Side-chain replacements in a minibinder against an isochorismatase-like domain-containing protein

The target is an isochorismatase-like domain-containing protein with this sequence: MQRFTRRFLAACAFSGIVASSGALAENHPTIRAMSGATPTSQLPVGKTALLVIDFQNEYFTGKMPIPDGAAALANTRKLIAFADEHKMPVFHVQHIAPAGSAVFAKDGESVKFHPDMQPRAQDVVLQKTTVSVFGSTDLDKRLKRAGIENLIISGLMTHACVAGAARDAAPLGYNVLVASDASATRAITRVNGDAIDKDALHKAALAEVEDTFGDVMTTEQIINLPIR

The starting design is an 80-residue minibinder: ESDVEFVAREIRETIRKLQEGPDLGRDYKAVKSLQFRVAQLERAIAADPNATDDDRASLEEFERLADRYAEQYERMLAAQ

The two are predicted to dock like this:
Amino acid sequence: MQRFTRRFLAACAFSGIVASSGALAENHPTIRAMSGATPTSQLPVGKTALLVIDFQNEYFTGKMPIPDGAAALANTRKLIAFADEHKMPVFHVQHIAPAGSAVFAKDGESVKFHPDMQPRAQDVVLQKTTVSVFGSTDLDKRLKRAGIENLIISGLMTHACVAGAARDAAPLGYNVLVASDASATRAITRVNGDAIDKDALHKAALAEVEDTFGDVMTTEQIINLPIR
Amino acid sequence: ESDVEFVAREIRETIRKLQEGPDLGRDYKAVKSLQFRVAQLERAIAADPNATDDDRASLEEFERLADRYAEQYERMLAAQ
Repeated sequence: MQRFTRRFLAACAFSGIVASSGALAENHPTIRAMSGATPTSQLPVGKTALLVIDFQNEYFTGKMPIPDGAAALANTRKLIAFADEHKMPVFHVQHIAPAGSAVFAKDGESVKFHPDMQPRAQDVVLQKTTVSVFGSTDLDKRLKRAGIENLIISGLMTHACVAGAARDAAPLGYNVLVASDASATRAITRVNGDAIDKDALHKAALAEVEDTFGDVMTTEQIINLPIR
Repeated sequence: ESDVEFVAREIRETIRKLQEGPDLGRDYKAVKSLQFRVAQLERAIAADPNATDDDRASLEEFERLADRYAEQYERMLAAQ
């Protein structure tokens, strides 16, 4: 671990980021763009999956209500219809915590899927105990076995389980597309008292994804991608 | 299939893609994936009581290859 971590960090240090040029032009390109990556322009037939993260009651009627959760849910339903149209597998992710936990307790009601986002018989359900779905499920094996190379990611919360999935999927070799308007988050008051509102946190999380891990597109942009 | 076998196969597939010739955009992702998967293999071997000396030798070879491809990519990027 530490040997690879040191070599990985050294390789990243030589990436050639040129910060001074961006300051003059009021332009700060993503690391991905500076590294030669181009935005997704099409989705290959039979190689794309939809990941639907944590549309659970905790984020609606539980302890962590997400103001834009209903809008994200509605856009995710459009992505599911798009996936059905093109025979893309749909994976529903459910966060589970031990009985009695403050949030997502497996013995409570808040852990359950939202009434309007129930997995269908053909959908795959994955239960996770970590922020990233890749940290506590066999999703990577399932995706590779199915020949999946592209992941469309939607869900809750943008900065946590959505960003975590994107962060892990990228080094696992997936082309990541986060659906910006099919994801949402909440405001957070830091322990020191500082607050960040939901829109600022959402925007920052999406920028982090786009900088290093994958593309960020609206639901409409994703649905209009050519399927080839 | 064991975790060791799975991760080793993914490493070989990633190396195969890198061997198809230089492509700056693809190689960015492939080098990052190779580095990540090699770290993953090390952990899988450490956790697997049935891991063999052949698995450990493969890990060492993959570590050297990962370093080589990372250096090659960095040289390509600098020449851009």

All structures and binding outcomes here are computed predictions, and none comes from an experiment.

The first step, F36L, is predicted to bind far worse than the starting design, which remains the incumbent. F36, on the binder's second helix, rests against target P171 and L172. With leucine, the model cannot place the binder reliably, which suggests that hydrophobic character alone is not enough here.

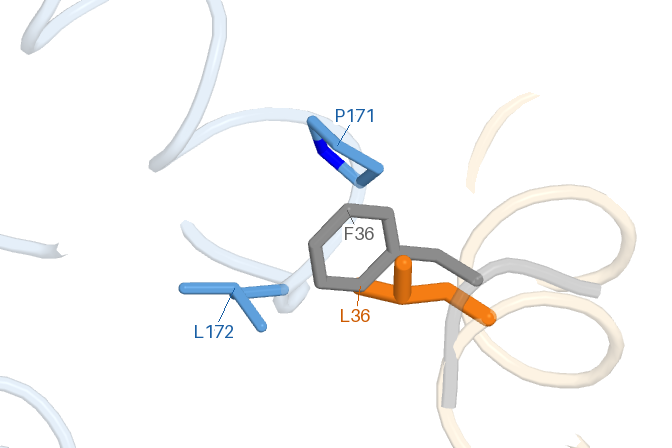
F36L is shown with the old side chain in gray, the new one in orange, and target P171 and L172 in blue. Dashes in these pictures mark polar contacts in a single prediction; a bond that most other predictions lack is treated as absent in the text.

With E10W+A39L, the modelled interface deteriorates sharply. E10, on the binder's first helix, lies against target K144 and forms a salt bridge with it, while A39 on the second helix has no lasting contact. The variant has no dependable bound position. Losing the charge pair is a plausible cause, though the replacements are not tested separately.

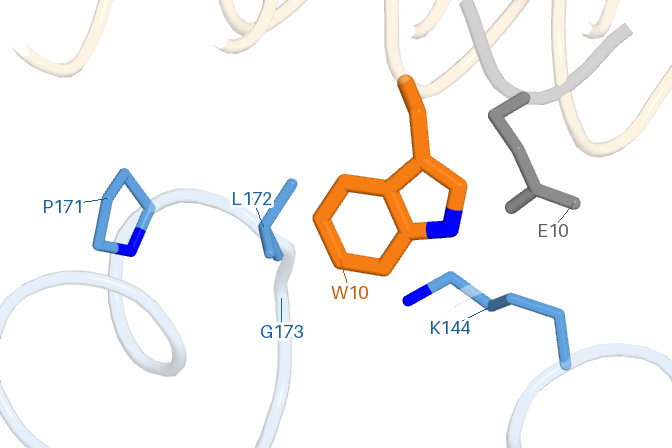
E10W is shown with target K144, P171, L172 and G173.

R37L+E63F is computed to be highly unfavorable. R37, on the binder's second helix, forms a salt bridge with target D140, leans on target L172 and hydrogen-bonds to its backbone. Binder E63, on the third helix, makes no consistent contact. Leucine cannot supply arginine's polar interactions, which may be why the docking becomes uncertain, but E63F could contribute.

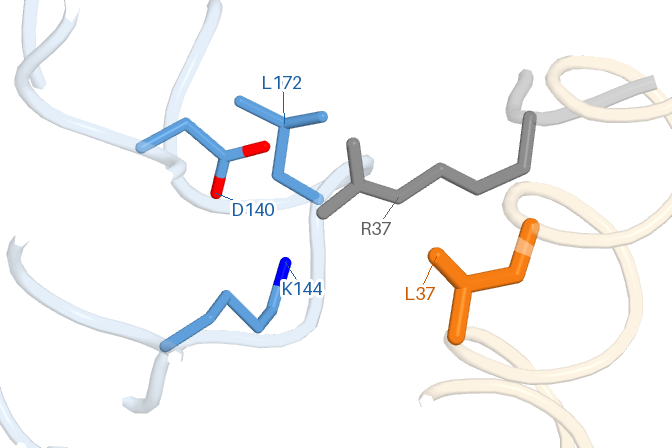
R37L appears with target D140, K144 and L172.

By the model, S33Q+E42Y is much less likely to bind. Both positions are on the binder's second helix, where S33 hydrogen-bonds to the backbone of target P171 and E42 has no regular partner on the target. No convincing complex emerges. Glutamine may be too long for serine's place, although its effect cannot be separated from the tyrosine's.

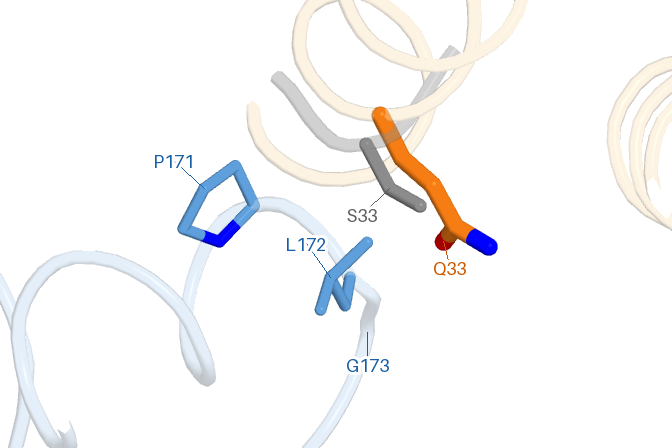
S33Q is drawn with target P171, L172 and G173.

E10K+D67F is predicted to destabilize the complex severely, leaving the binder without a reliable placement. Lysine puts a positive charge where binder E10 pairs with target K144, so attraction probably turns to repulsion. D67, on the binder's third helix, has no persistent contact, but its replacement may share the blame.

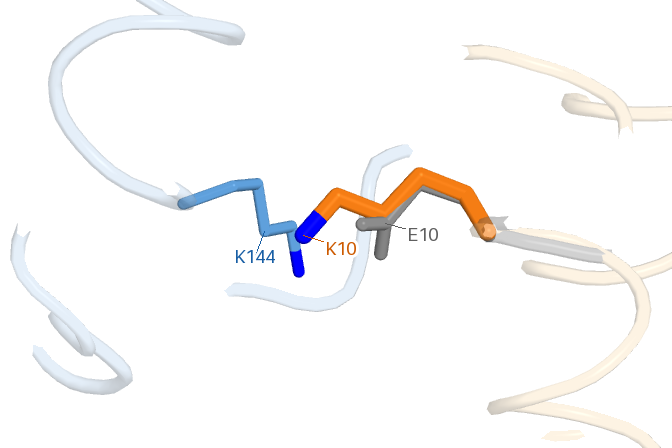
E10K is laid onto the incumbent's pose, with target K144 drawn.

D67W alone is predicted to bind worse. Neither the aspartate nor the tryptophan holds a contact with the target, so the contacts do not explain the decline.

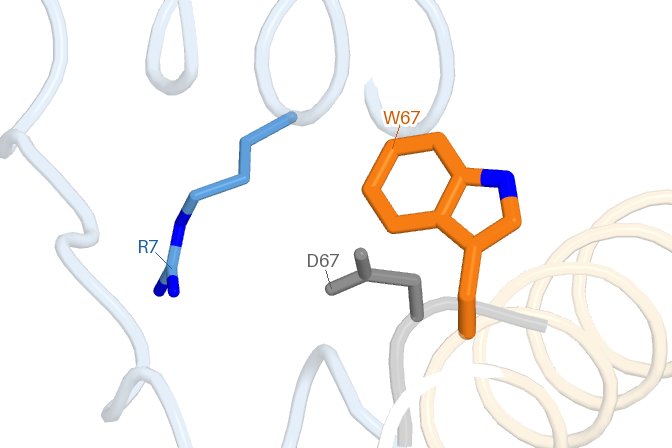
D67W is shown with target R7.

F36Y leaves predicted binding about unchanged, and the incumbent stays. The binder shifts on the target, but tyrosine still lies against target P171 and L172. The ring appears to do the same job, with no evident benefit from the added hydroxyl.

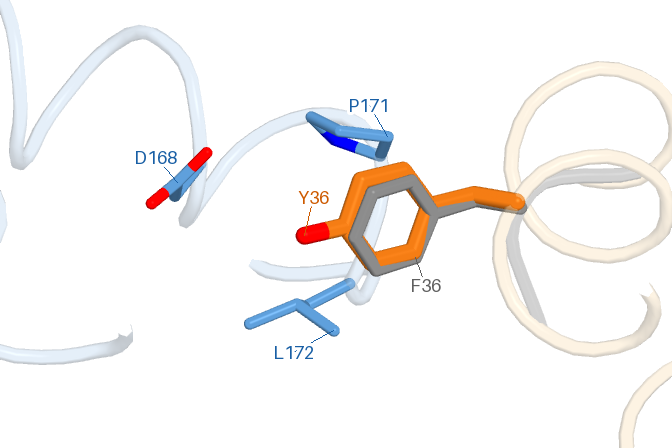
F36Y appears with target D168, P171 and L172.

F36V+Y73K is computed to be roughly neutral and is not kept. The smaller valine reaches target P171 but not L172. On the binder's third helix, lysine gives up the hydrogen bond from Y73 to the backbone of target S35. The binder also moves, and its Y28 comes away from target S35. The contacts do not show why these losses cost so little.

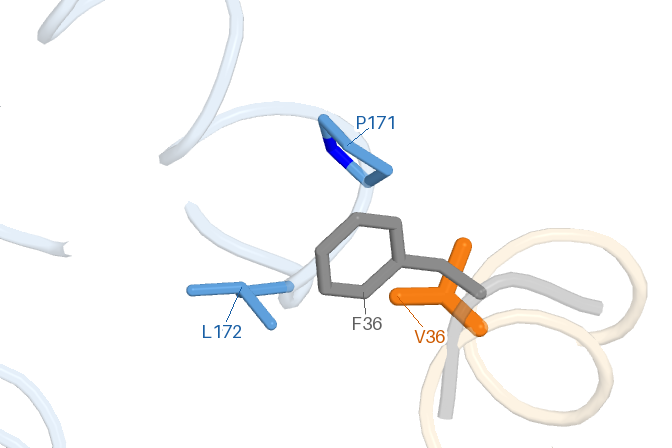
F36V is drawn with target P171 and L172.

Under R37N, the modelled interface deteriorates greatly, and no trustworthy bound arrangement remains. Asparagine is polar, but it is neutral and much shorter than arginine. This single replacement shows that binder R37 matters in itself, probably because it has both the charge to pair with target D140 and the reach to bond to the backbone of target L172.

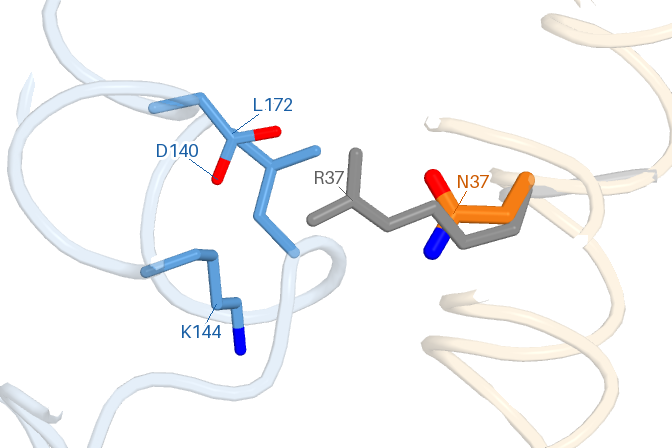
R37N is overlaid on the incumbent's pose, with target D140, K144 and L172.

F6E+E63G makes the design far less likely to bind, by the model, which finds no clear way to dock it. F6, on the binder's first helix, lies across target D140, K141 and K144. Glutamate removes that broad ring and brings a negative charge near target D140. Glycine may also weaken the binder's third helix, so either replacement could be responsible.

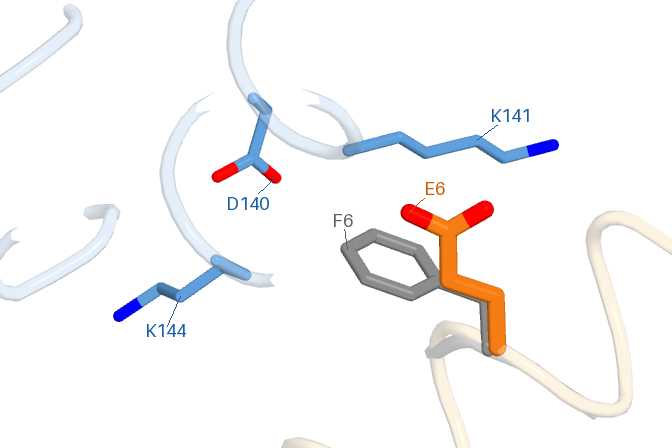
F6E is placed on the incumbent's pose, with target D140, K141 and K144.

The charge reversal R37E is computed to be strongly unfavorable, and the binder's position is again unresolved. Binder R37 sits near the like charge of target K144, which glutamate could in principle attract. However, glutamate would also face the acidic target D140 and cannot donate a hydrogen bond to the backbone of target L172. Those costs seem to dominate.

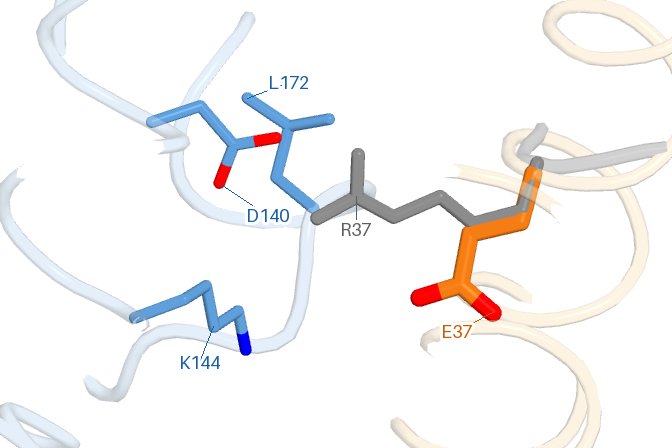
R37E is laid onto the incumbent's pose, with target D140, K144 and L172.

With K29Q+K32Q, the modelled interface improves, and this design becomes the incumbent. On the binder's second helix, K29 rests against target G173 and K32 only grazes target P171. The new Q29 hydrogen-bonds to the backbone of target A170 and Y174, while Q32 keeps no regular contact. Binder Y28 also gains packing against target R32. An amide can both donate and accept hydrogen bonds, which suits exposed backbone, but the step does not isolate either replacement.

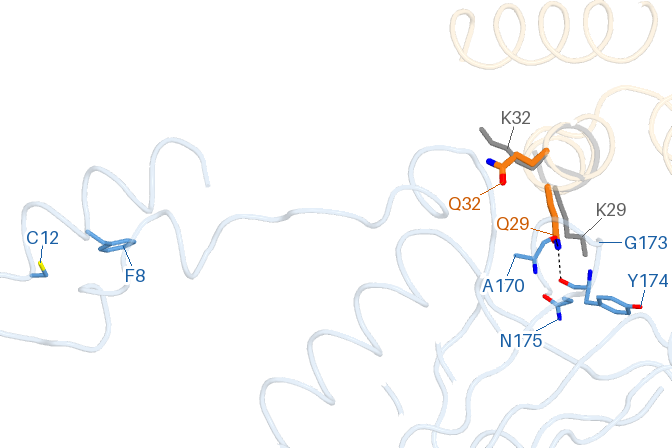
K29Q+K32Q is shown with target residues including A170, G173, Y174 and N175.

Q29I is predicted to bind far worse than the new incumbent. The isoleucine side chain cannot hydrogen-bond to target A170 and Y174, and it merely brushes target R32. This supports the inference that binder position 29 contributes through polar contact with the target backbone.

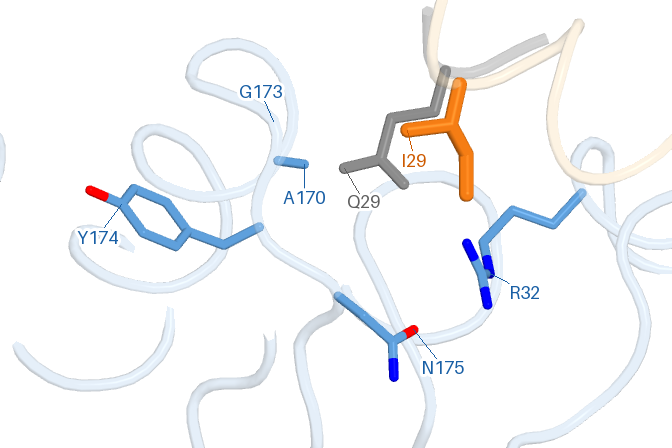
Q29I appears with target R32, A170, G173, Y174 and N175.

F36I is predicted to destabilize the complex greatly and is dropped. Isoleucine keeps the contact with target P171 but loses L172, and binder L24 parts from target G36. The branched side chain may fit poorly, yet valine also branches and loses L172 with little effect in F36V+Y73K, so the explanation is incomplete.

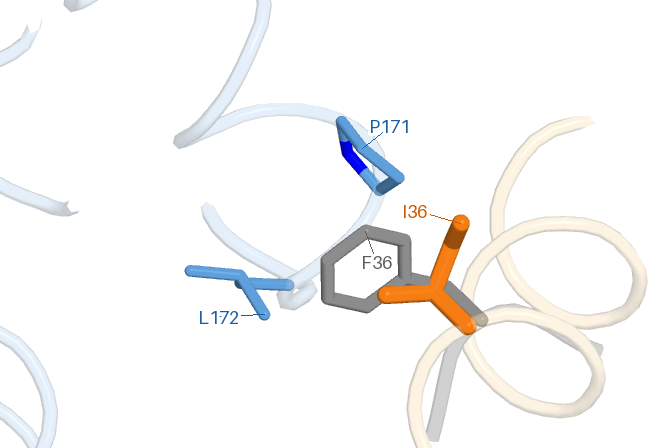
F36I is drawn with target P171 and L172.

S33T is computed to be favorable and joins K29Q+K32Q in the incumbent. Before this step, binder S33 hydrogen-bonds to the backbone of target P171 and G173. Threonine keeps those bonds and adds packing against target G173, which binder Q29 now touches as well. The extra methyl group probably tightens the fit while leaving the hydroxyl in place.

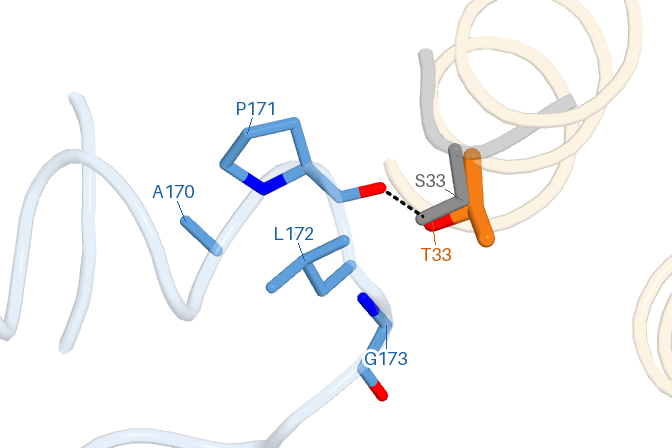
S33T is shown with target A170, P171, L172 and G173.

F36H+Q72R yields a design that is more likely to bind, by the model, and both replacements are kept. Histidine offers a smaller, more polar ring that stays against target P171 and gives up L172. Position 72, on the binder's third helix, has no sustained contact as glutamine or arginine. The contacts do not account for the gain, and neither replacement can be credited alone.

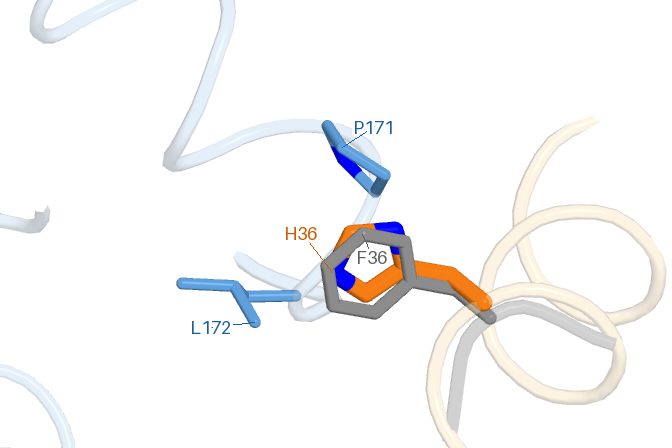
F36H appears with target P171 and L172.

The best design overall carries K29Q+K32Q+S33T+F36H+Q72R and is predicted to bind far better than the start, with a confidently modelled interface. Its sequence is: ESDVEFVAREIRETIRKLQEGPDLGRDYQAVQTLQHRVAQLERAIAADPNATDDDRASLEEFERLADRYAERYERMLAAQ

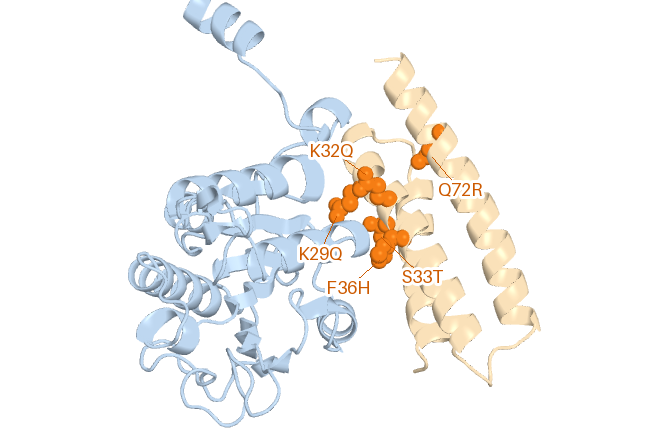
The whole final complex shows the target in pale blue, the binder in pale orange, and the side chains that differ from the start as orange spheres.

The predictions favor a binder whose second helix offers hydrogen bonds to the target backbone from A170 to Y174. That means glutamine at binder position 29, a small hydroxyl side chain at 33, with threonine preferred to serine, and arginine at 37, which also pairs with target D140. Binder position 36 covers target P171, and a flat ring is the safest choice there. Phenylalanine and tyrosine fare alike, and histidine does better when accompanied by Q72R.

On the binder's first helix, the favored design keeps the acidic D3 and E10 opposite target K141 and K144, respectively, and the ring of F6 across those lysines and target D140. The evidence for F6 and E10 comes only from paired replacements, and D3 is untested. The rest of the modelled interface has binder K17 paired with target E149, and the bulky binder residues L24, Y28, Y73 and L77 around target R32, S35 and G36.

The predictions argue against shortening or reversing the charge of binder R37, against isoleucine at 29, and against leucine or isoleucine at 36, although valine is tolerated there alongside Y73K. Less directly, they discourage a long side chain at 33 and the loss of the ring at 6 or the acid at 10. Positions without target contacts also need care, since D67W alone is computed to be unfavorable.